# Side-chain changes in a minibinder against holo-ACP synthase

Target, holo-ACP synthase from Alicyclobacillus: MICGIGTDVVEISRIEAALRRHGDRFVHRILHPLEEGLAADFPAGRLAEFVAGRFAAKEAVAKAAGVGLGVMGLQDVAIVLGEGGLRVRFSPALEHAAFARGRWWVSISHSRTVAMAVAVREVCADNPS

Starting minibinder, 63 residues: HMTLKEKQIKESEELIKKVKKYDPEIAKEYEKDLEEAKKSESLALITLIDIKIALEELIEENQ

Predicted starting complex, target first:
Amino acid sequence: MICGIGTDVVEISRIEAALRRHGDRFVHRILHPLEEGLAADFPAGRLAEFVAGRFAAKEAVAKAAGVGLGVMGLQDVAIVLGEGGLRVRFSPALEHAAFARGRWWVSISHSRTVAMAVAVREVCADNPS
Amino acid sequence: HMTLKEKQIKESEELIKKVKKYDPEIAKEYEKDLEEAKKSESLALITLIDIKIALEELIEENQ
């Protein structure tokens, strides 16, 4: 049973500009270490697209969680590859949060100029209110 | 409830106060950039993070 949904859109050019100004410091602020490993050898254009997609996904997750992003840090969420596609993994710091329980689904798509993501939280409580 | 955007803004305002002690002219420019970012309805969290990283780098350079 779906308990939350979130979406977000990110202009890739904004990521490109931030990467140009700050380099790896910007990457480290956005990506979880597991995600950095996936992008380790990407050329600059692909890196910007990857970072934009992961950022959009994390914003979508936060919206679907309904907790505000003050509770969830960008490095406390990893969007990783699983058997059925992308999966959400939370750092141990968040393991006691209610939204970290349940099942998460995420999908990322992009054009030449934007990246977008959707996140779905699946938690089936018999008392949903 | 404080959104991530609101938190980034609040933290950047605190960092600007620190930057003012070292370089008030640069702090004034970042105040202007932050205020412009706050007015945008299409404000991307990325712009706020970018501003905050720049402020942090300035503080570190003056240690």

The site combines a hydrophobic patch (Ile15, Phe26, Ile30, Phe55, Leu69) with a basic stretch (Arg14, Arg21, His22, Arg25, Arg29), and the binder lays its third helix across both. All structures and binding effects here are model predictions, which experiments might not reproduce. Each variant is built on and compared with the best design so far, called the template.

## 1. Aspartate 50 to proline

In simulations of the complex, changing aspartate 50 to proline makes binding less favorable. Asp50, in helix 3, forms a salt bridge with target Arg21 and a hydrogen bond with target His22. The variant has no reliable pose, but proline lacks the carboxylate and probably distorts the helix.

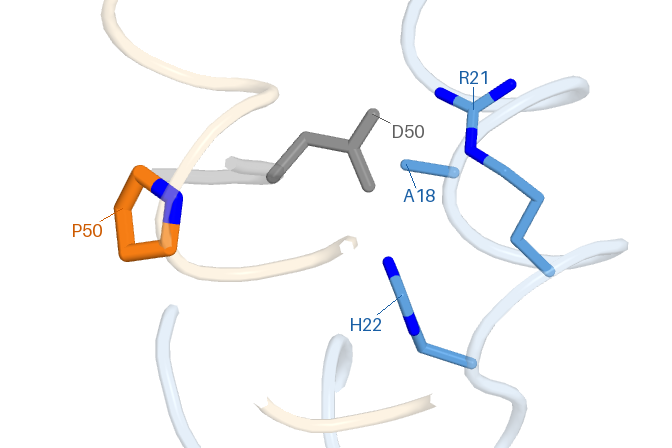
Aspartate 50 (old, gray) to proline (new, orange), laid onto the template's pose, with target Ala18, Arg21 and His22 in blue. In every panel, a dashed line is a polar contact in that particular model; a bond that most other predictions lack is treated as absent in the text.

## 2. Alanine 44 and glutamate 60 to glutamine

With alanine 44 and glutamate 60 both changed to glutamine, predicted affinity goes down. In helix 3, Ala44 only grazes target Arg14, while Glu60 pairs with target Arg25. Losing that charge is a plausible cause, but the pose is uncertain and neither change is isolated.

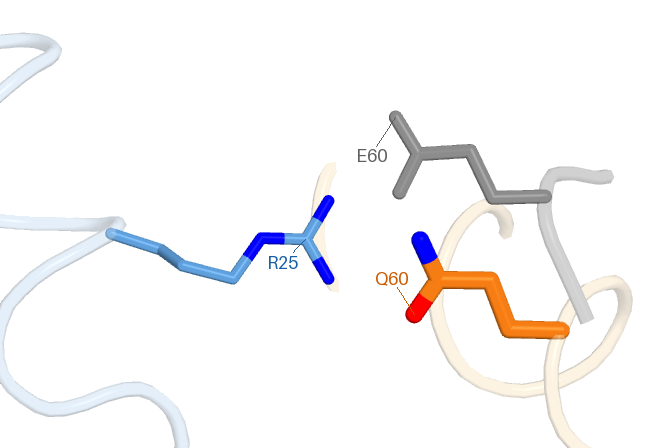
Glutamate 60 to glutamine, with target Arg25.

## 3. Leucine 4 to glutamate, isoleucine 53 to leucine

Changing leucine 4 to glutamate and isoleucine 53 to leucine seems to leave modelled complex formation about the same, so the template stays. Leu4 in helix 1 rests against target Leu69, whereas glutamate only brushes Leu69 and Gly70. In helix 3, Leu53 keeps isoleucine's target partners: His22, Arg25, Phe26 and Arg29.

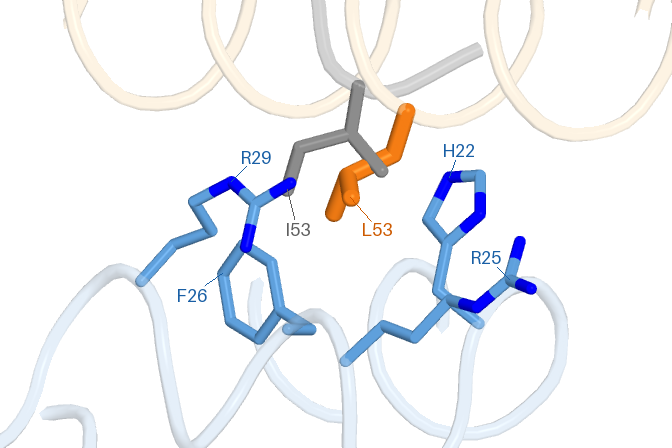
Isoleucine 53 to leucine, with target His22, Arg25, Phe26 and Arg29.

## 4. Isoleucine 53 to leucine

Here isoleucine 53 to leucine comes alone: predicted binding improves, and this becomes the template. The target neighbors are unchanged, so leucine may simply fit them better or favor the helix more. By inference, Glu4 offsets this gain in variant 3, perhaps by giving up hydrophobic contact.

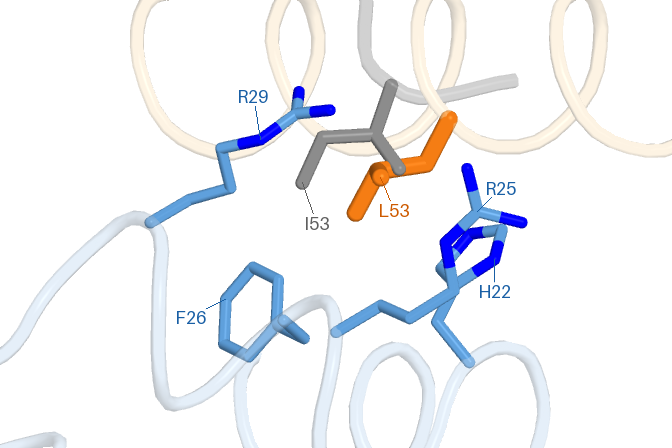
Isoleucine 53 to leucine, among target His22, Arg25, Phe26 and Arg29.

## 5. Isoleucine 51 to valine

The isoleucine 51 to valine variant is predicted to be a much stronger binder and becomes the template. Neither side chain at this helix 3 position touches the target consistently.

The differences appear elsewhere. In binder helix 2, Glu29 gains a salt bridge to target Arg21, and Tyr30 settles against that arginine and hydrogen-bonds to target His22. Binder Lys52 loses a repulsive approach to target Arg29, and binder Leu4 leaves target Leu74. The smaller valine may let the helices shift, bringing helix 2 into play.

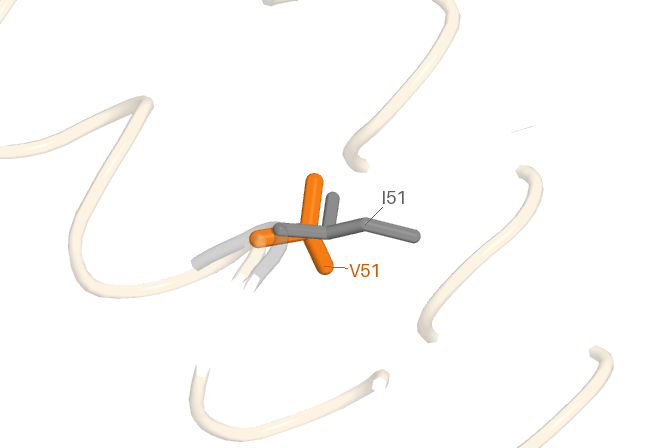
Isoleucine 51 to valine, with no target residue near enough to draw.

## 6. Glutamate 29 to glutamine, leucine 53 to aspartate

In simulations, changing glutamate 29 to glutamine and leucine 53 to aspartate makes binding far less favorable. No dependable pose emerges. The first change neutralizes a partner of target Arg21, and the second puts a short, charged group where leucine covers target Phe26. Either could contribute.

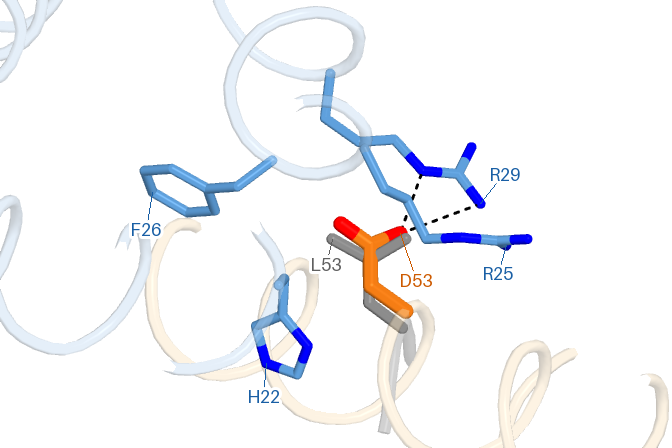
Leucine 53 to aspartate, with target His22, Arg25, Phe26 and Arg29.

## 7. Glutamine 8 to tyrosine, isoleucine 59 to glutamate

With glutamine 8 changed to tyrosine and isoleucine 59 to glutamate, predicted affinity goes up, and both enter the template. Gln8 in helix 1 has no lasting target contact, and tyrosine only skims target Leu69 and Gly70. Binder position 59, in helix 3, has no steady partner either way. These contacts do little to explain the gain.

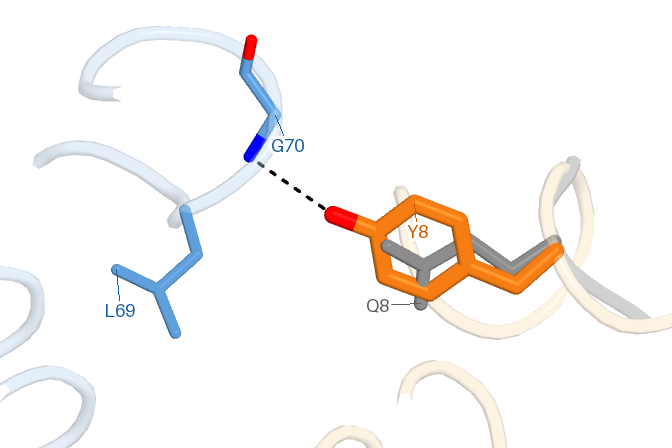
Glutamine 8 to tyrosine, with target Leu69 and Gly70.

## 8. Threonine 47 to serine

Threonine 47 to serine seems to leave computed complex formation essentially unaffected and is not kept. Both residues hydrogen-bond from helix 3 to target Arg14, suggesting that threonine's extra methyl adds little.

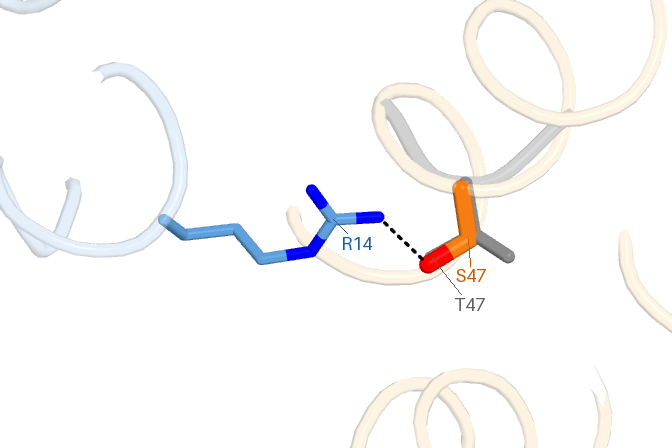
Threonine 47 to serine, with target Arg14.

## 9. Isoleucine 49 to tyrosine, leucine 53 to valine

The changes here are isoleucine 49 to tyrosine and leucine 53 to valine: predicted binding worsens sharply. Ile49 in helix 3 lies against target Phe26 and Arg29, while tyrosine trades Phe26 for target Ile30 and Leu74. Val53 keeps leucine's partners with a shorter side chain. Poorer packing around Phe26 could be responsible, despite a new hydrogen bond from binder Tyr8 to the backbone of target Leu69.

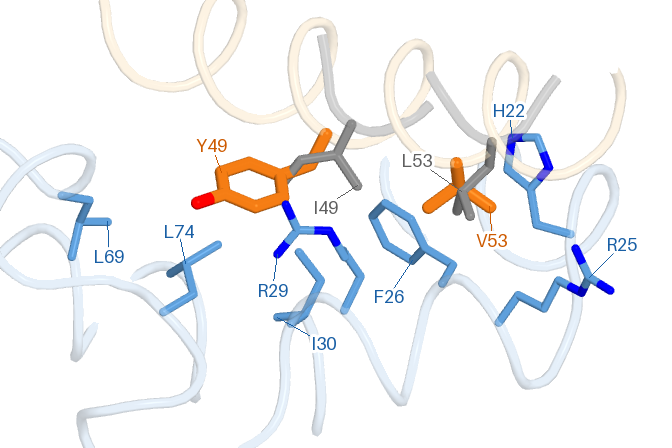
Isoleucine 49 to tyrosine and leucine 53 to valine, with target residues including Phe26, Arg29, Ile30 and Leu74.

## 10. Leucine 53 to phenylalanine, alanine 54 to tyrosine

Changing leucine 53 to phenylalanine and alanine 54 to tyrosine is expected to give a much weaker binder. Phe53 retains the same target neighbors, and position 54 still only grazes target His22. Binder Asp50 and Glu56 lose salt bridges to target Arg14 and Arg29, respectively, although binder Glu36 gains one to Arg14. The added bulk may displace helix 3.

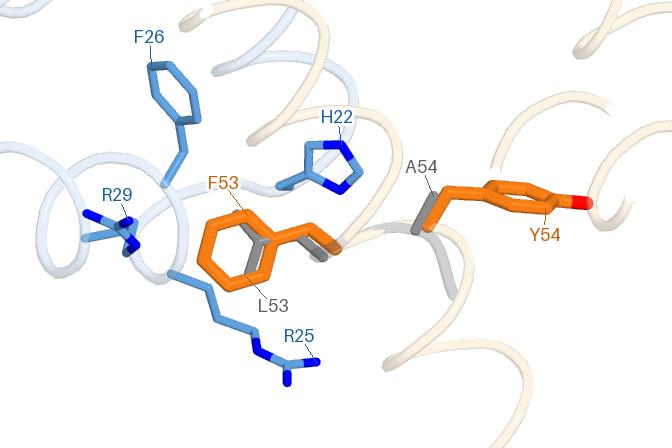
Leucine 53 to phenylalanine and alanine 54 to tyrosine, with target His22, Arg25, Phe26 and Arg29.

## 11. Glutamate 57 to tyrosine

In simulations, the glutamate 57 to tyrosine variant binds far less favorably. Glu57 in helix 3 hydrogen-bonds to target His22 and forms a salt bridge with target Arg25. The variant cannot be placed reliably, but a neutral ring presumably cannot replace that pairing.

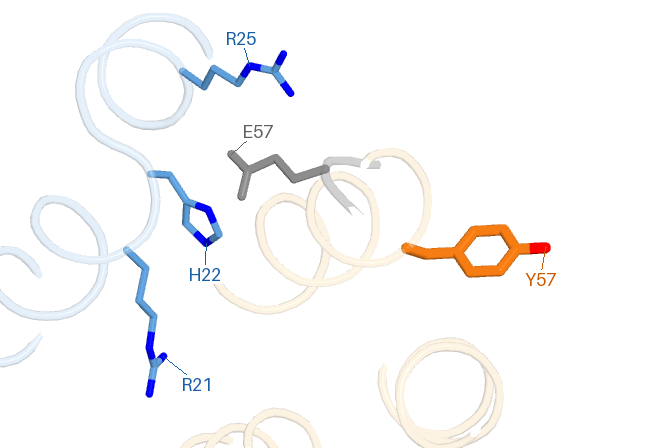
Glutamate 57 to tyrosine, laid onto the template's pose, with target Arg21, His22 and Arg25.

## 12. Glutamate 41 to serine, leucine 53 to aspartate

With glutamate 41 changed to serine and leucine 53 to aspartate, predicted affinity goes down. Serine removes a helix 3 negative charge near target Glu59. Asp53 gains a salt bridge to target Arg29 but loses target Phe26, suggesting that hydrophobic cover is worth more here than an ion pair.

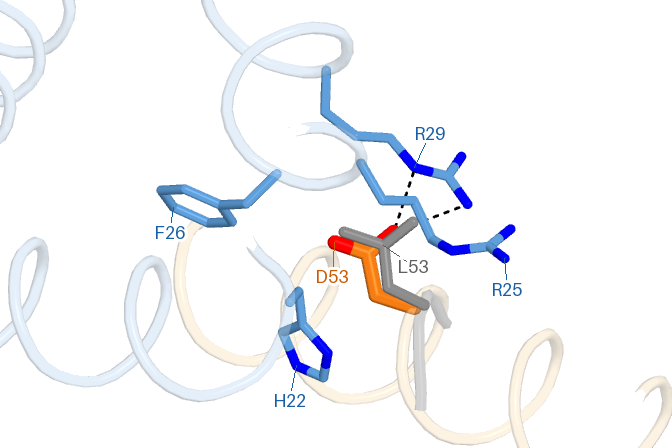
Leucine 53 to aspartate, beside target His22, Arg25, Phe26 and Arg29.

## 13. Tyrosine 30 to arginine

Tyrosine 30 to arginine seems to strongly disfavor modelled complex formation. Binder Tyr30 leans on target Arg21 and hydrogen-bonds to target His22. The new pose is uncertain, but arginine would bring positive charge to an already basic surface.

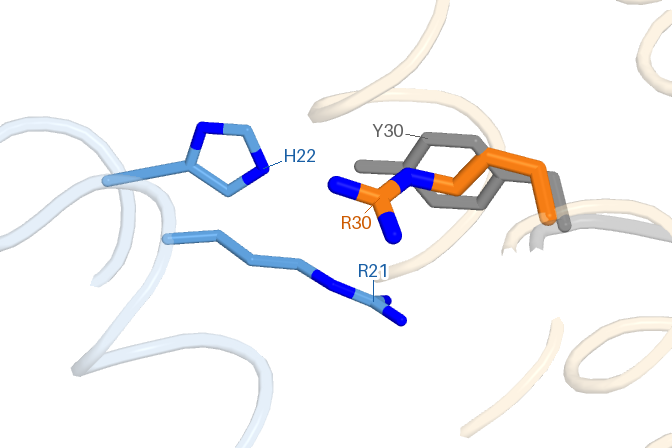
Tyrosine 30 to arginine, laid onto the template's pose, with target Arg21 and His22.

## 14. Tyrosine 8 to phenylalanine

Here the change is tyrosine 8 to phenylalanine: predicted binding roughly holds, and the template keeps tyrosine. The faint contact with target Leu69 and Gly70 disappears, so neither it nor the hydroxyl appears important.

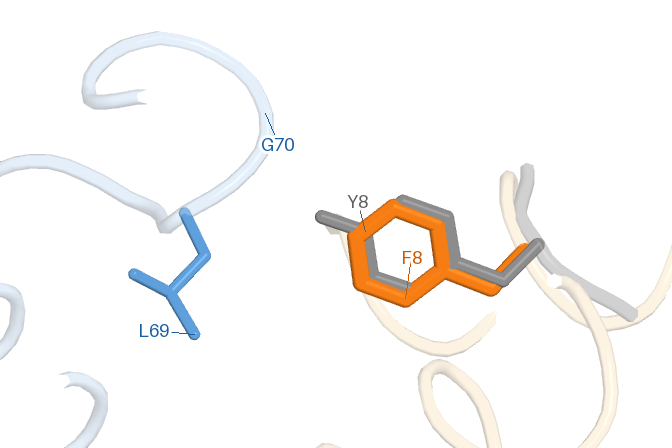
Tyrosine 8 to phenylalanine, with target Leu69 and Gly70.

## 15. Aspartate 50 to glutamate

The aspartate 50 to glutamate variant is computed to be a much weaker binder. In this template, Asp50 bridges target Arg14 and Arg21, touches Ala18, and hydrogen-bonds to His22 through both side chain and backbone. Glutamate keeps the charge yet yields no trustworthy pose, suggesting that it is too long for this network.

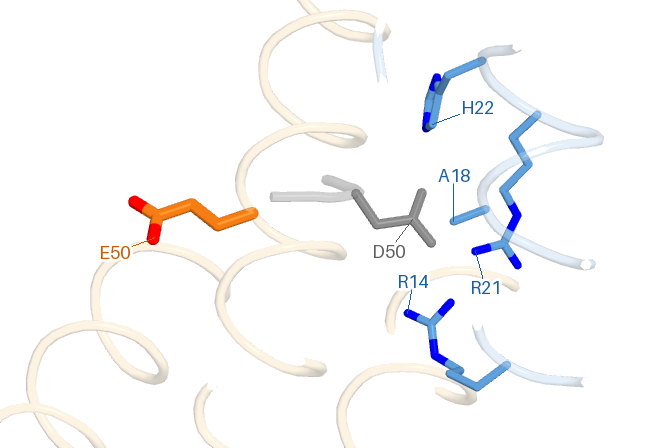
Aspartate 50 to glutamate, laid onto the template's pose, with target Arg14, Ala18, Arg21 and His22.

## 16. Glutamate 41 to isoleucine

In simulations, the glutamate 41 to isoleucine variant binds about as favorably as the template and is not kept. Light contact with target Glu59 and Lys63 replaces the like-charge approach to Glu59, so that repulsion probably costs little.

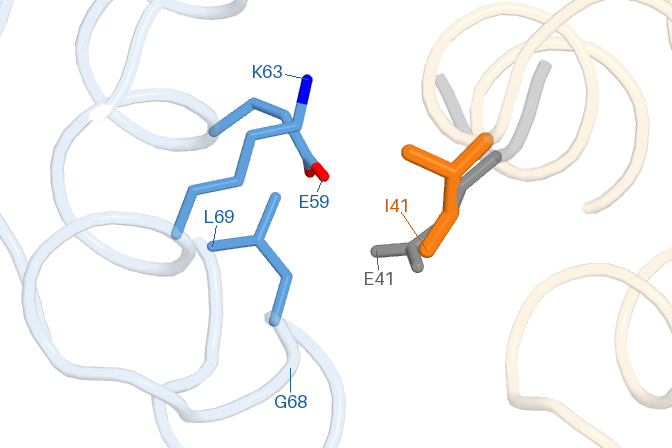
Glutamate 41 to isoleucine, with target Glu59, Lys63, Gly68 and Leu69.

## 17. Leucine 45 to isoleucine, aspartate 50 to leucine

With leucine 45 changed to isoleucine and aspartate 50 to leucine, predicted affinity drops steeply. Leu45 in helix 3 sits against target Phe55 and Leu69, and the variant's pose is unresolved. Losing the Asp50 network is the likelier cause given variants 1 and 15, though Ile45 may contribute.

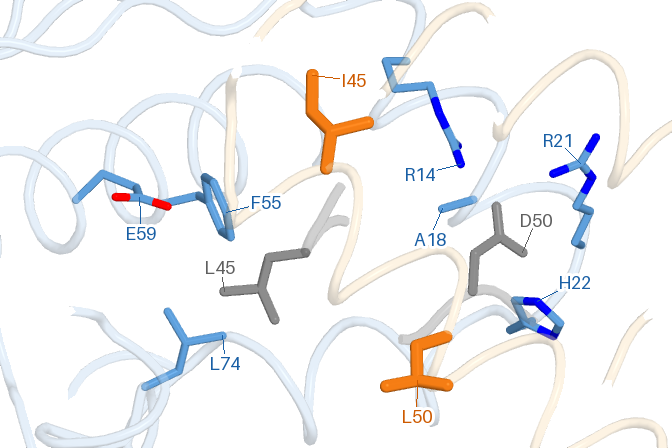
Leucine 45 to isoleucine and aspartate 50 to leucine, laid onto the template's pose, with target residues including Arg14, Arg21, His22 and Phe55.

## The resulting design and what the target wants

Variant 7 is the best overall, with far better predicted binding than the start. It carries Tyr8, Val51, Leu53 and Glu59.

Final binder: HMTLKEKYIKESEELIKKVKKYDPEIAKEYEKDLEEAKKSESLALITLIDVKLALEELEEENQ

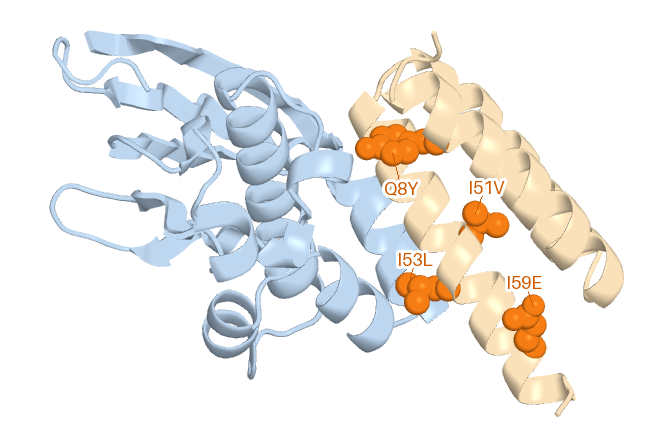
The final complex, with the target pale blue, the binder pale orange and the changed side chains as orange spheres.

The predictions favor a helix that offers aliphatic side chains to the hydrophobic patch and acids to the arginines. Binder Leu45, Ile46, Ile49 and Leu53 cover the surface around target Phe55 and Phe26, with leucine the best residue tried at 53. Binder position 50 calls for aspartate, and Glu56, Glu57 and Glu60 meet target Arg29 and Arg25. Valine is preferred at binder position 51, possibly because it helps Glu29 and Tyr30 reach target Arg21 and His22.

The models argue against replacing binder Asp50, even with glutamate, and against tyrosine at 57 or arginine at 30. Aspartate at 53 and aromatics at 49, 53 or 54 also look risky, though they appear only in paired changes. Binder positions 8, 41 and 47 tolerate the single changes tried.